Q: The target is a polymerase nucleotidyl transferase domain-containing protein from the Bacteroidota/Chlorobiota group.

Target sequence: MKNTLGKIIDYAARIADPEEIILFGSMSTGKANLFSDVDLLIVSDNPAIKKDVAARIRSFSRELSLKSDVLIYSRLEIESETQKPNSFIVAIIKSGKIVYKGY

Starting minibinder: MSEEREKRVQEFEKLKSRVRKEAREAEDTEEMLEIVDRNMEELNELLKKALPGGIEFAKEIYEEFMKHLKNILVEKQDEEEEQQQ

This is the structural model for those sequences.
Amino acid sequence: MKNTLGKIIDYAARIADPEEIILFGSMSTGKANLFSDVDLLIVSDNPAIKKDVAARIRSFSRELSLKSDVLIYSRLEIESETQKPNSFIVAIIKSGKIVYKGY
Amino acid sequence: MSEEREKRVQEFEKLKSRVRKEAREAEDTEEMLEIVDRNMEELNELLKKALPGGIEFAKEIYEEFMKHLKNILVEKQDEEEEQQQ
Repeated sequence: MKNTLGKIIDYAARIADPEEIILFGSMSTGKANLFSDVDLLIVSDNPAIKKDVAARIRSFSRELSLKSDVLIYSRLEIESETQKPNSFIVAIIKSGKIVYKGY
Repeated sequence: MSEEREKRVQEFEKLKSRVRKEAREAEDTEEMLEIVDRNMEELNELLKKALPGGIEFAKEIYEEFMKHLKNILVEKQDEEEEQQQ
């Protein structure tokens, strides 16, 4: 039995073909209600996917009556952030949950 | 008690407004991340001050600020997509 979150993750994985998808925010902490936003971090080194992938994921989520927000960063950008003592991206990775791995 | 919490909320609102003003001047994703990361340090200092008001209060400030930063980054990402072909 698929849930709406699982459909959104599957769609995002299909159109972005990412290295990883990380769920963060209220849905990753177990405090979500029925109408909570879906917050996704997509890890991908493919620059071509940034053009409209976030908008397509938001539209798909809206058809399922959920609002989603999507951040897209490369592994290189994330690794650069690990060199900083206080990094937003690192914080959401640590508190988030890997919900898809491409490879 | 409630006066202390109100003071922390006022500091929090000022921090949110400042980071958004700084974000308007970012030229690209790298500069935007630097701005966001600088404000993470200030968030951590605010959380230390908020913790005596209760762990749930501090968690609410943290979660709201993280959402604010996420929105700023999403908006910047959208602006860059509009400028590319």

A: All structures and binding effects here are computational predictions, not experimental measurements.

Q: What does changing Leu69 to Gly, in the binder's third helix, do?

A: The variant is expected to be a weaker binder. Leu69 rests against target Phe88, and glycine leaves no reliable binding arrangement. Lost hydrophobic contact and a floppier helix could both contribute.

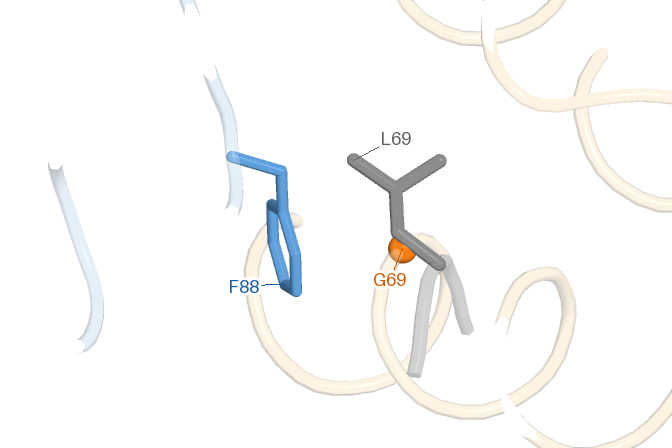
Leu69 to Gly beside target Phe88, with old side chains gray, new ones orange and target residues blue. The close-ups each come from a single predicted structure, whose polar contacts are dashed; the discussion ignores those that don't recur across predictions.

Q: What about Glu34 to Phe in the second helix, Val74 to Ala in the third and Gln85 to Thr at the tail?

A: Much weaker binding is expected, with no dependable placement. Val74 lies against target Leu71, while Glu34 only grazes target Lys84 and Gln85 has no steady partner. Shrinking the valine is a plausible cause, though it is not isolated.

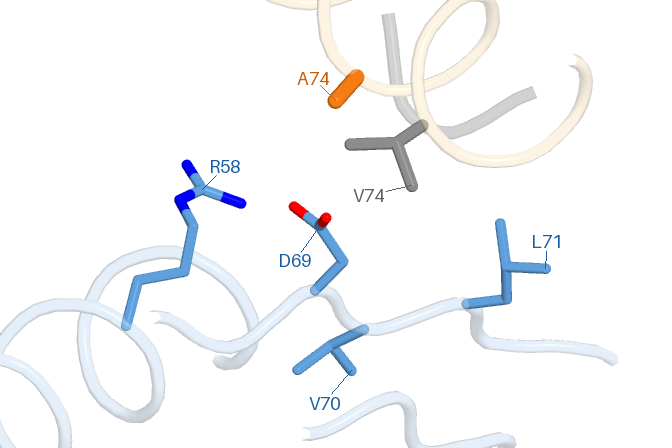
Val74 to Ala near target Val70 and Leu71, overlaid on the parent's pose.

Q: And Gln77 to Arg, in the third helix?

A: This is expected to be a much weaker binder. Gln77 hydrogen-bonds to the backbone of target Val70 and Ile72, in a strand. Arginine is longer and cannot accept hydrogen bonds with its side chain, which may explain why no convincing complex forms.

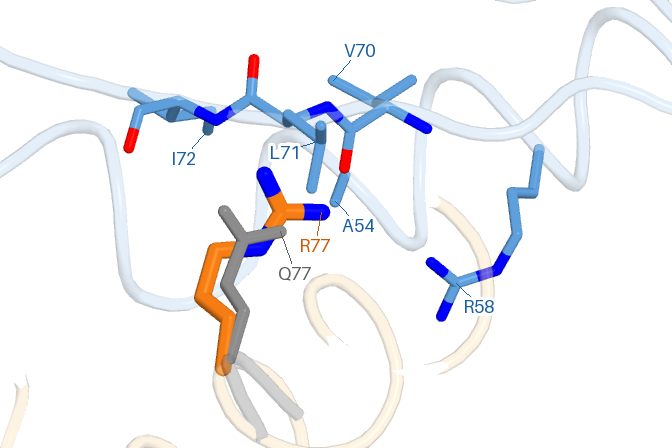
Gln77 to Arg near target Val70 and Ile72, overlaid on the parent's pose.

Q: How do Thr29 to Ile, Lys70 to Gln and Glu81 to Gln fare?

A: Predicted binding is far weaker, and the pose is uncertain. Thr29 meets target Tyr73, and binder Glu81 meets target Lys50 and Lys51. Lys70 touches target Phe24 and forms salt bridges with target Asp39 and Asp69. Neutral glutamine cannot pair charges, although the other changes may matter too.

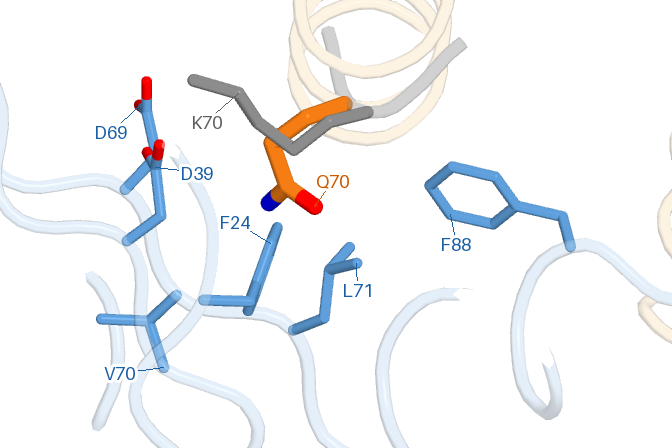
Lys70 to Gln near target Phe24, Asp39 and Asp69, overlaid on the parent's pose.

Q: What happens with Tyr62 to Phe, in the third helix?

A: A much weaker binder is expected, with no trustworthy pose. Only a hydroxyl is removed, and Tyr62 merely brushes target Ala91, so the contacts do not explain this.

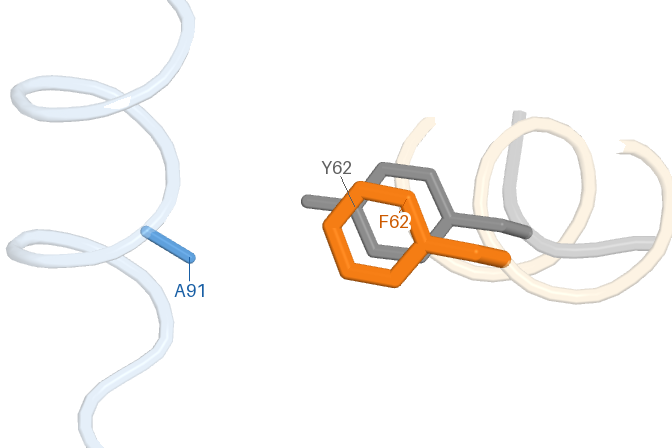
Tyr62 to Phe beside target Ala91.

Q: And Glu41 to Ala, in the second helix?

A: It is expected to be a stronger binder and becomes the parent sequence. Glutamate hardly reaches target Asn86, whereas alanine settles against it, while binder Asp37 loses its contact there. A small, uncharged, helix-favoring residue may fit this loop better.

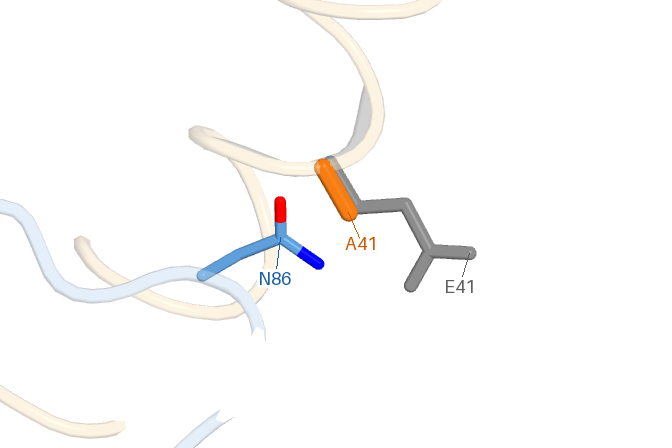
Glu41 to Ala beside target Asn86.

Q: What follows from Leu33 to Val, Glu63 to Phe and Leu73 to Ile?

A: Binding is expected to be far weaker, with no reliable arrangement. Leu33 contacts target Tyr73, Glu81 and Ile89, and Leu73 contacts target Leu71 and Phe88. Replacements that branch nearer the backbone may fit poorly, and phenylalanine also forfeits Glu63's salt bridge to target Lys31.

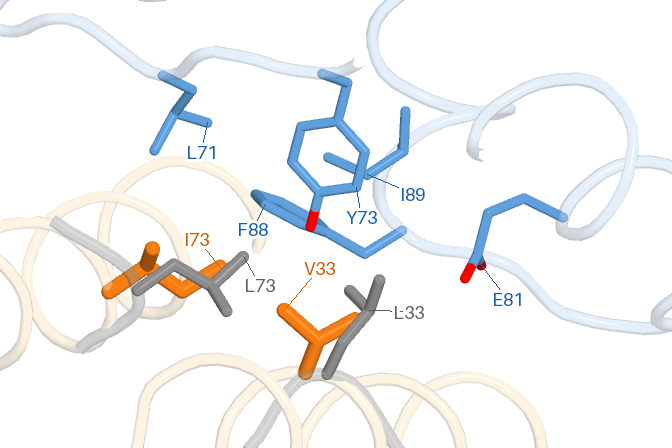
Leu73 to Ile and Leu33 to Val near target Leu71, Tyr73, Phe88 and Ile89.

Q: What about Glu64 to Ser, in the third helix?

A: The variant is expected to bind more weakly. Neither residue steadily touches the target, and binder Thr29 even gains contact with target Tyr73. The contacts offer no explanation, though serine may destabilize the helix.

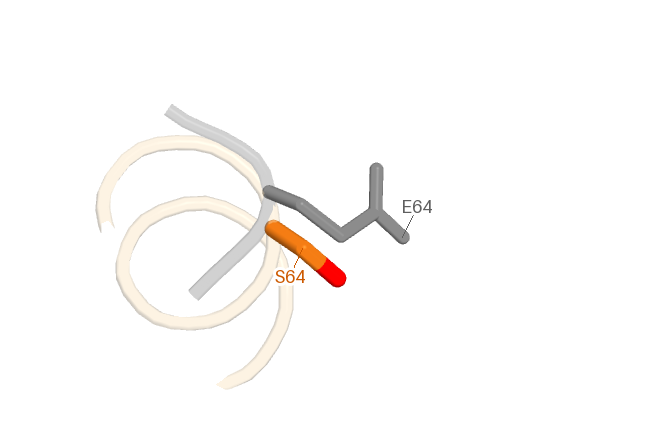
Glu64 to Ser, with no target residue close enough to show.

Q: And Met40 to Val, Lys70 to Asn and Gln77 to Val?

A: Expect a much weaker binder, without a credible pose. Met40 lies against target Asn86 and Phe88, and Lys70 now pairs with target Asp37 as well as Asp39 and Asp69. The replacements are shorter and lack both the lysine's charge and Gln77's hydrogen-bonding amide. Any of these losses could matter.

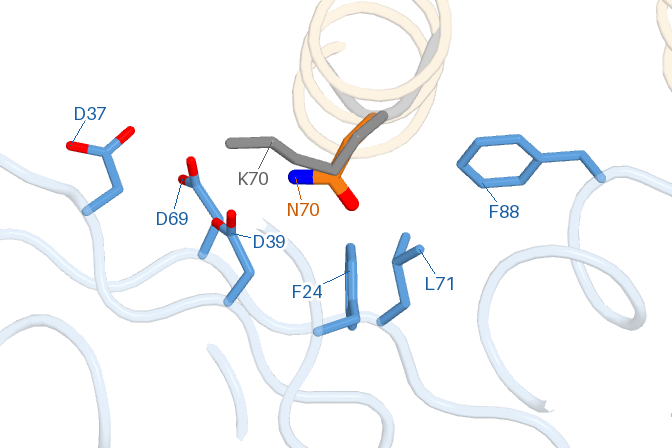
Lys70 to Asn near target Asp37, Asp39 and Asp69, overlaid on the parent's pose.

Q: How do the binder's Asp37 to Ser, Ala41 to Leu and Asn71 to Lys compare?

A: Together they are expected to make a weaker binder. Serine only skims target Lys84 and Asn86, losing aspartate's salt bridge to Lys84 and hydrogen bond to the target Phe88 backbone. Leu41 still touches target Asn86, and Lys71 loses a faint contact with target Asp69. The losses at position 37 may outweigh contacts gained by binder Lys70 and Glu81.

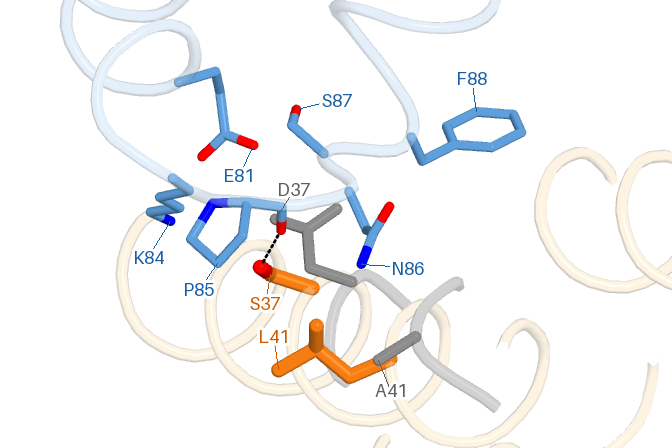
Asp37 to Ser and Ala41 to Leu beside target Lys84, Asn86 and Phe88.

Q: What do Lys70 to Gln, Asn71 to Phe and Gln84 to Lys do?

A: Predicted binding falls sharply, and placement is unreliable. Asn71 and Gln84 only graze target Asp69 and Lys51, respectively, so losing Lys70's salt bridges is the likeliest cause.

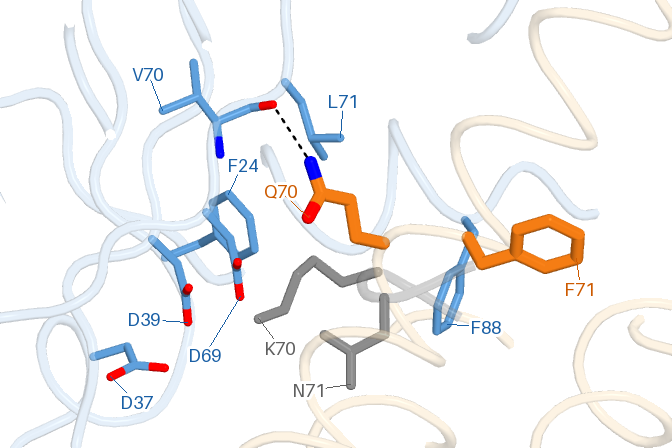
Lys70 to Gln and Asn71 to Phe near target Asp37, Asp39 and Asp69.

Q: And Glu63 to Gly, Gln77 to Arg and the binder's Glu81 to Ala?

A: This combination is expected to be a far weaker binder, with no dependable pose. Glycine cannot keep the salt bridge to target Lys31, and alanine shortens the side chain touching target Lys51. Arg77 may be enough to explain it, given its earlier effect alone.

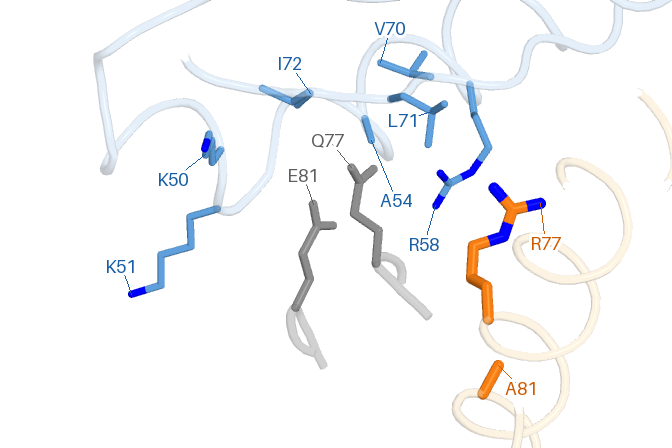
Gln77 to Arg and Glu81 to Ala near target Lys51, Val70 and Ile72, overlaid on the parent's pose.

Q: What about Met40 to Glu, Asn44 to Ala and Lys70 to Leu?

A: Much weaker binding is again expected, and the pose is doubtful. The changes put a charge where methionine meets target Phe88, remove Asn44's hydrogen bond to target Asn86, and take the positive charge away from the target's aspartates. Their effects cannot be separated.

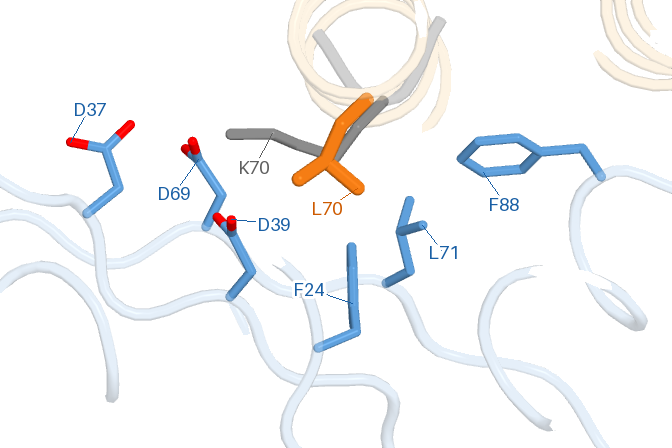
Lys70 to Leu near target Asp37, Asp39 and Asp69, overlaid on the parent's pose.

Q: How do the binder's Asp37 to Asn, Arg38 to Gln and Glu81 to Ala fare?

A: This variant is expected to be a stronger binder and is the new parent sequence. Asp37 sits near the like-charged target Glu81. Asparagine hydrogen-bonds to that glutamate, keeps the bond to the target Phe88 backbone and touches target Asn86 and Ser87, though the salt bridge to target Lys84 goes.

Position 38 has no steady contact either way, and Ala81 still meets target Lys51. Binder Lys70 gains contact with target Asp39, while Leu73 loses target Leu71. Relieved repulsion is a plausible reason for the gain, but no change is isolated.

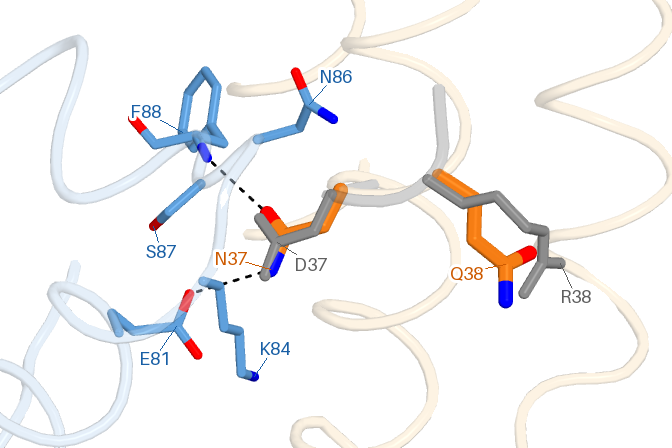
Asp37 to Asn and Arg38 to Gln near target Glu81, Lys84 and Phe88.

Q: And Leu69 to Tyr?

A: Stronger binding is expected, so this becomes the parent sequence. Tyrosine keeps the contact with target Phe88, perhaps covering it better with its broad ring. Binder Met40 shifts from target Asn86 to Ser87, and Gln77 gains contact with target Leu71.

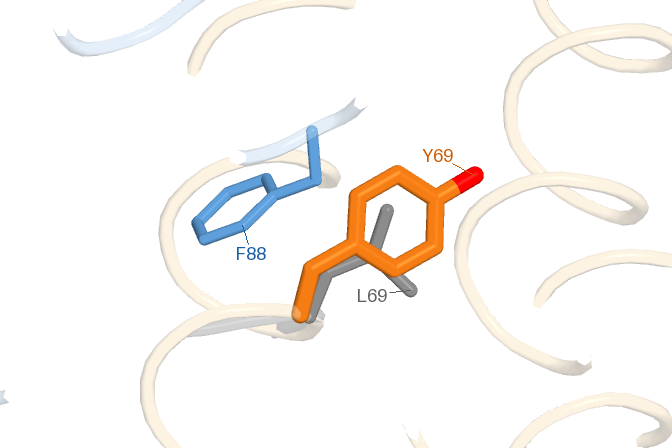
Leu69 to Tyr beside target Phe88.

Q: What about Tyr69 to Gly?

A: It is expected to be a much weaker binder, with no convincing pose. The ring against target Phe88 is gone. The order of tyrosine, leucine and glycine suggests that hydrophobic bulk helps here.

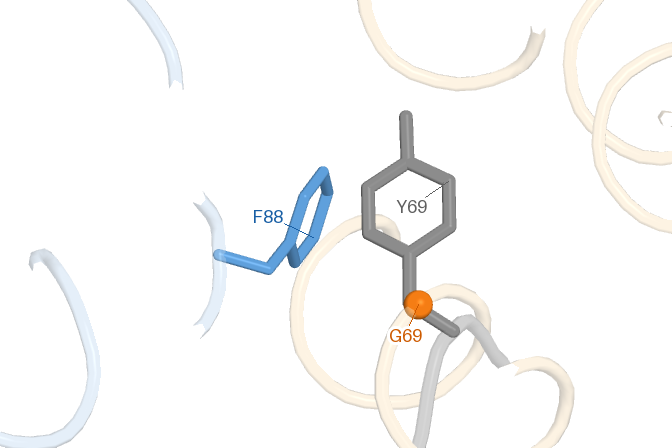
Tyr69 to Gly beside target Phe88.

Q: And Lys67 to Asn, in the third helix?

A: Binding is expected to be about the same, and the parent sequence stays. Lysine's marginal contact with target Asp37 disappears, and binder Met40 regains target Asn86. This lysine appears to contribute little.

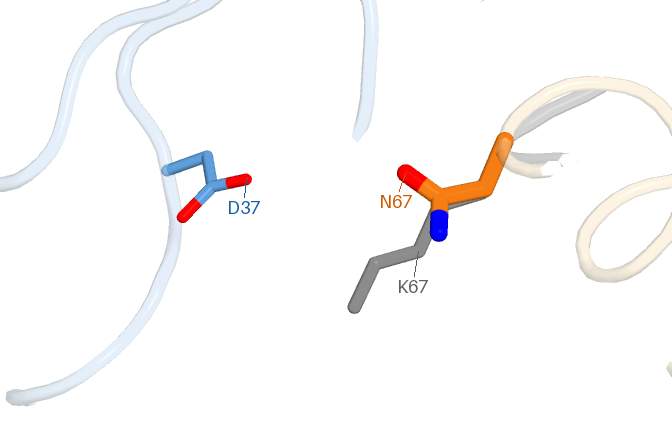
Lys67 to Asn beside target Asp37.

Q: Which design is best overall?

A: The one carrying Asp37 to Asn, Arg38 to Gln, Glu41 to Ala, Leu69 to Tyr and Glu81 to Ala. It is expected to be a much stronger binder than the start, with a confidently predicted interface.

Final sequence: MSEEREKRVQEFEKLKSRVRKEAREAEDTEEMLEIVNQNMAELNELLKKALPGGIEFAKEIYEEFMKHYKNILVEKQDEEAEQQQ

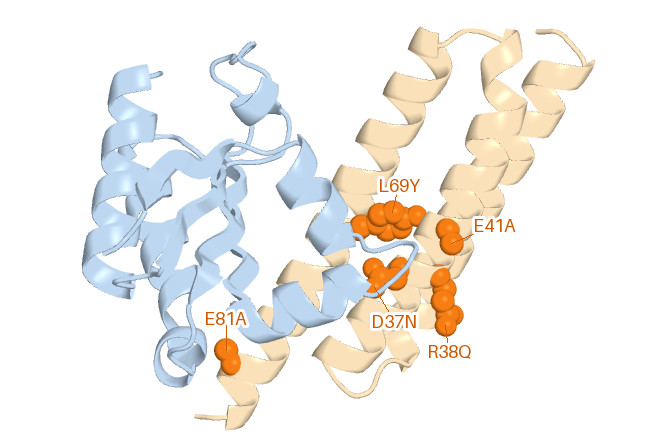
The final complex, with the target pale blue, the binder pale orange and side chains that differ from the start as orange spheres.

Q: What does this target want from a binder?

A: The predictions favor hydrophobic side chains around target Phe88, supplied by binder Val36, Met40, Met66, Leu73 and an aromatic Tyr69. Binder Leu33 and Val74 extend that surface to target Ile89 and Leu71.

They also favor Gln77 bonding to the target's strand backbone, small Ala41 beside target Asn86, and Asp78 paired with target Arg58, though that pair is never varied. Neutral Asn37 near target Glu81 and positive Lys70 among the target's aspartates look favorable, on evidence from combined changes only.

The predictions argue against glycine at binder position 69, arginine at 77 and losing the charge at 70. Phenylalanine at 62 and serine at 64 are also disfavored, despite little or no target contact at those positions.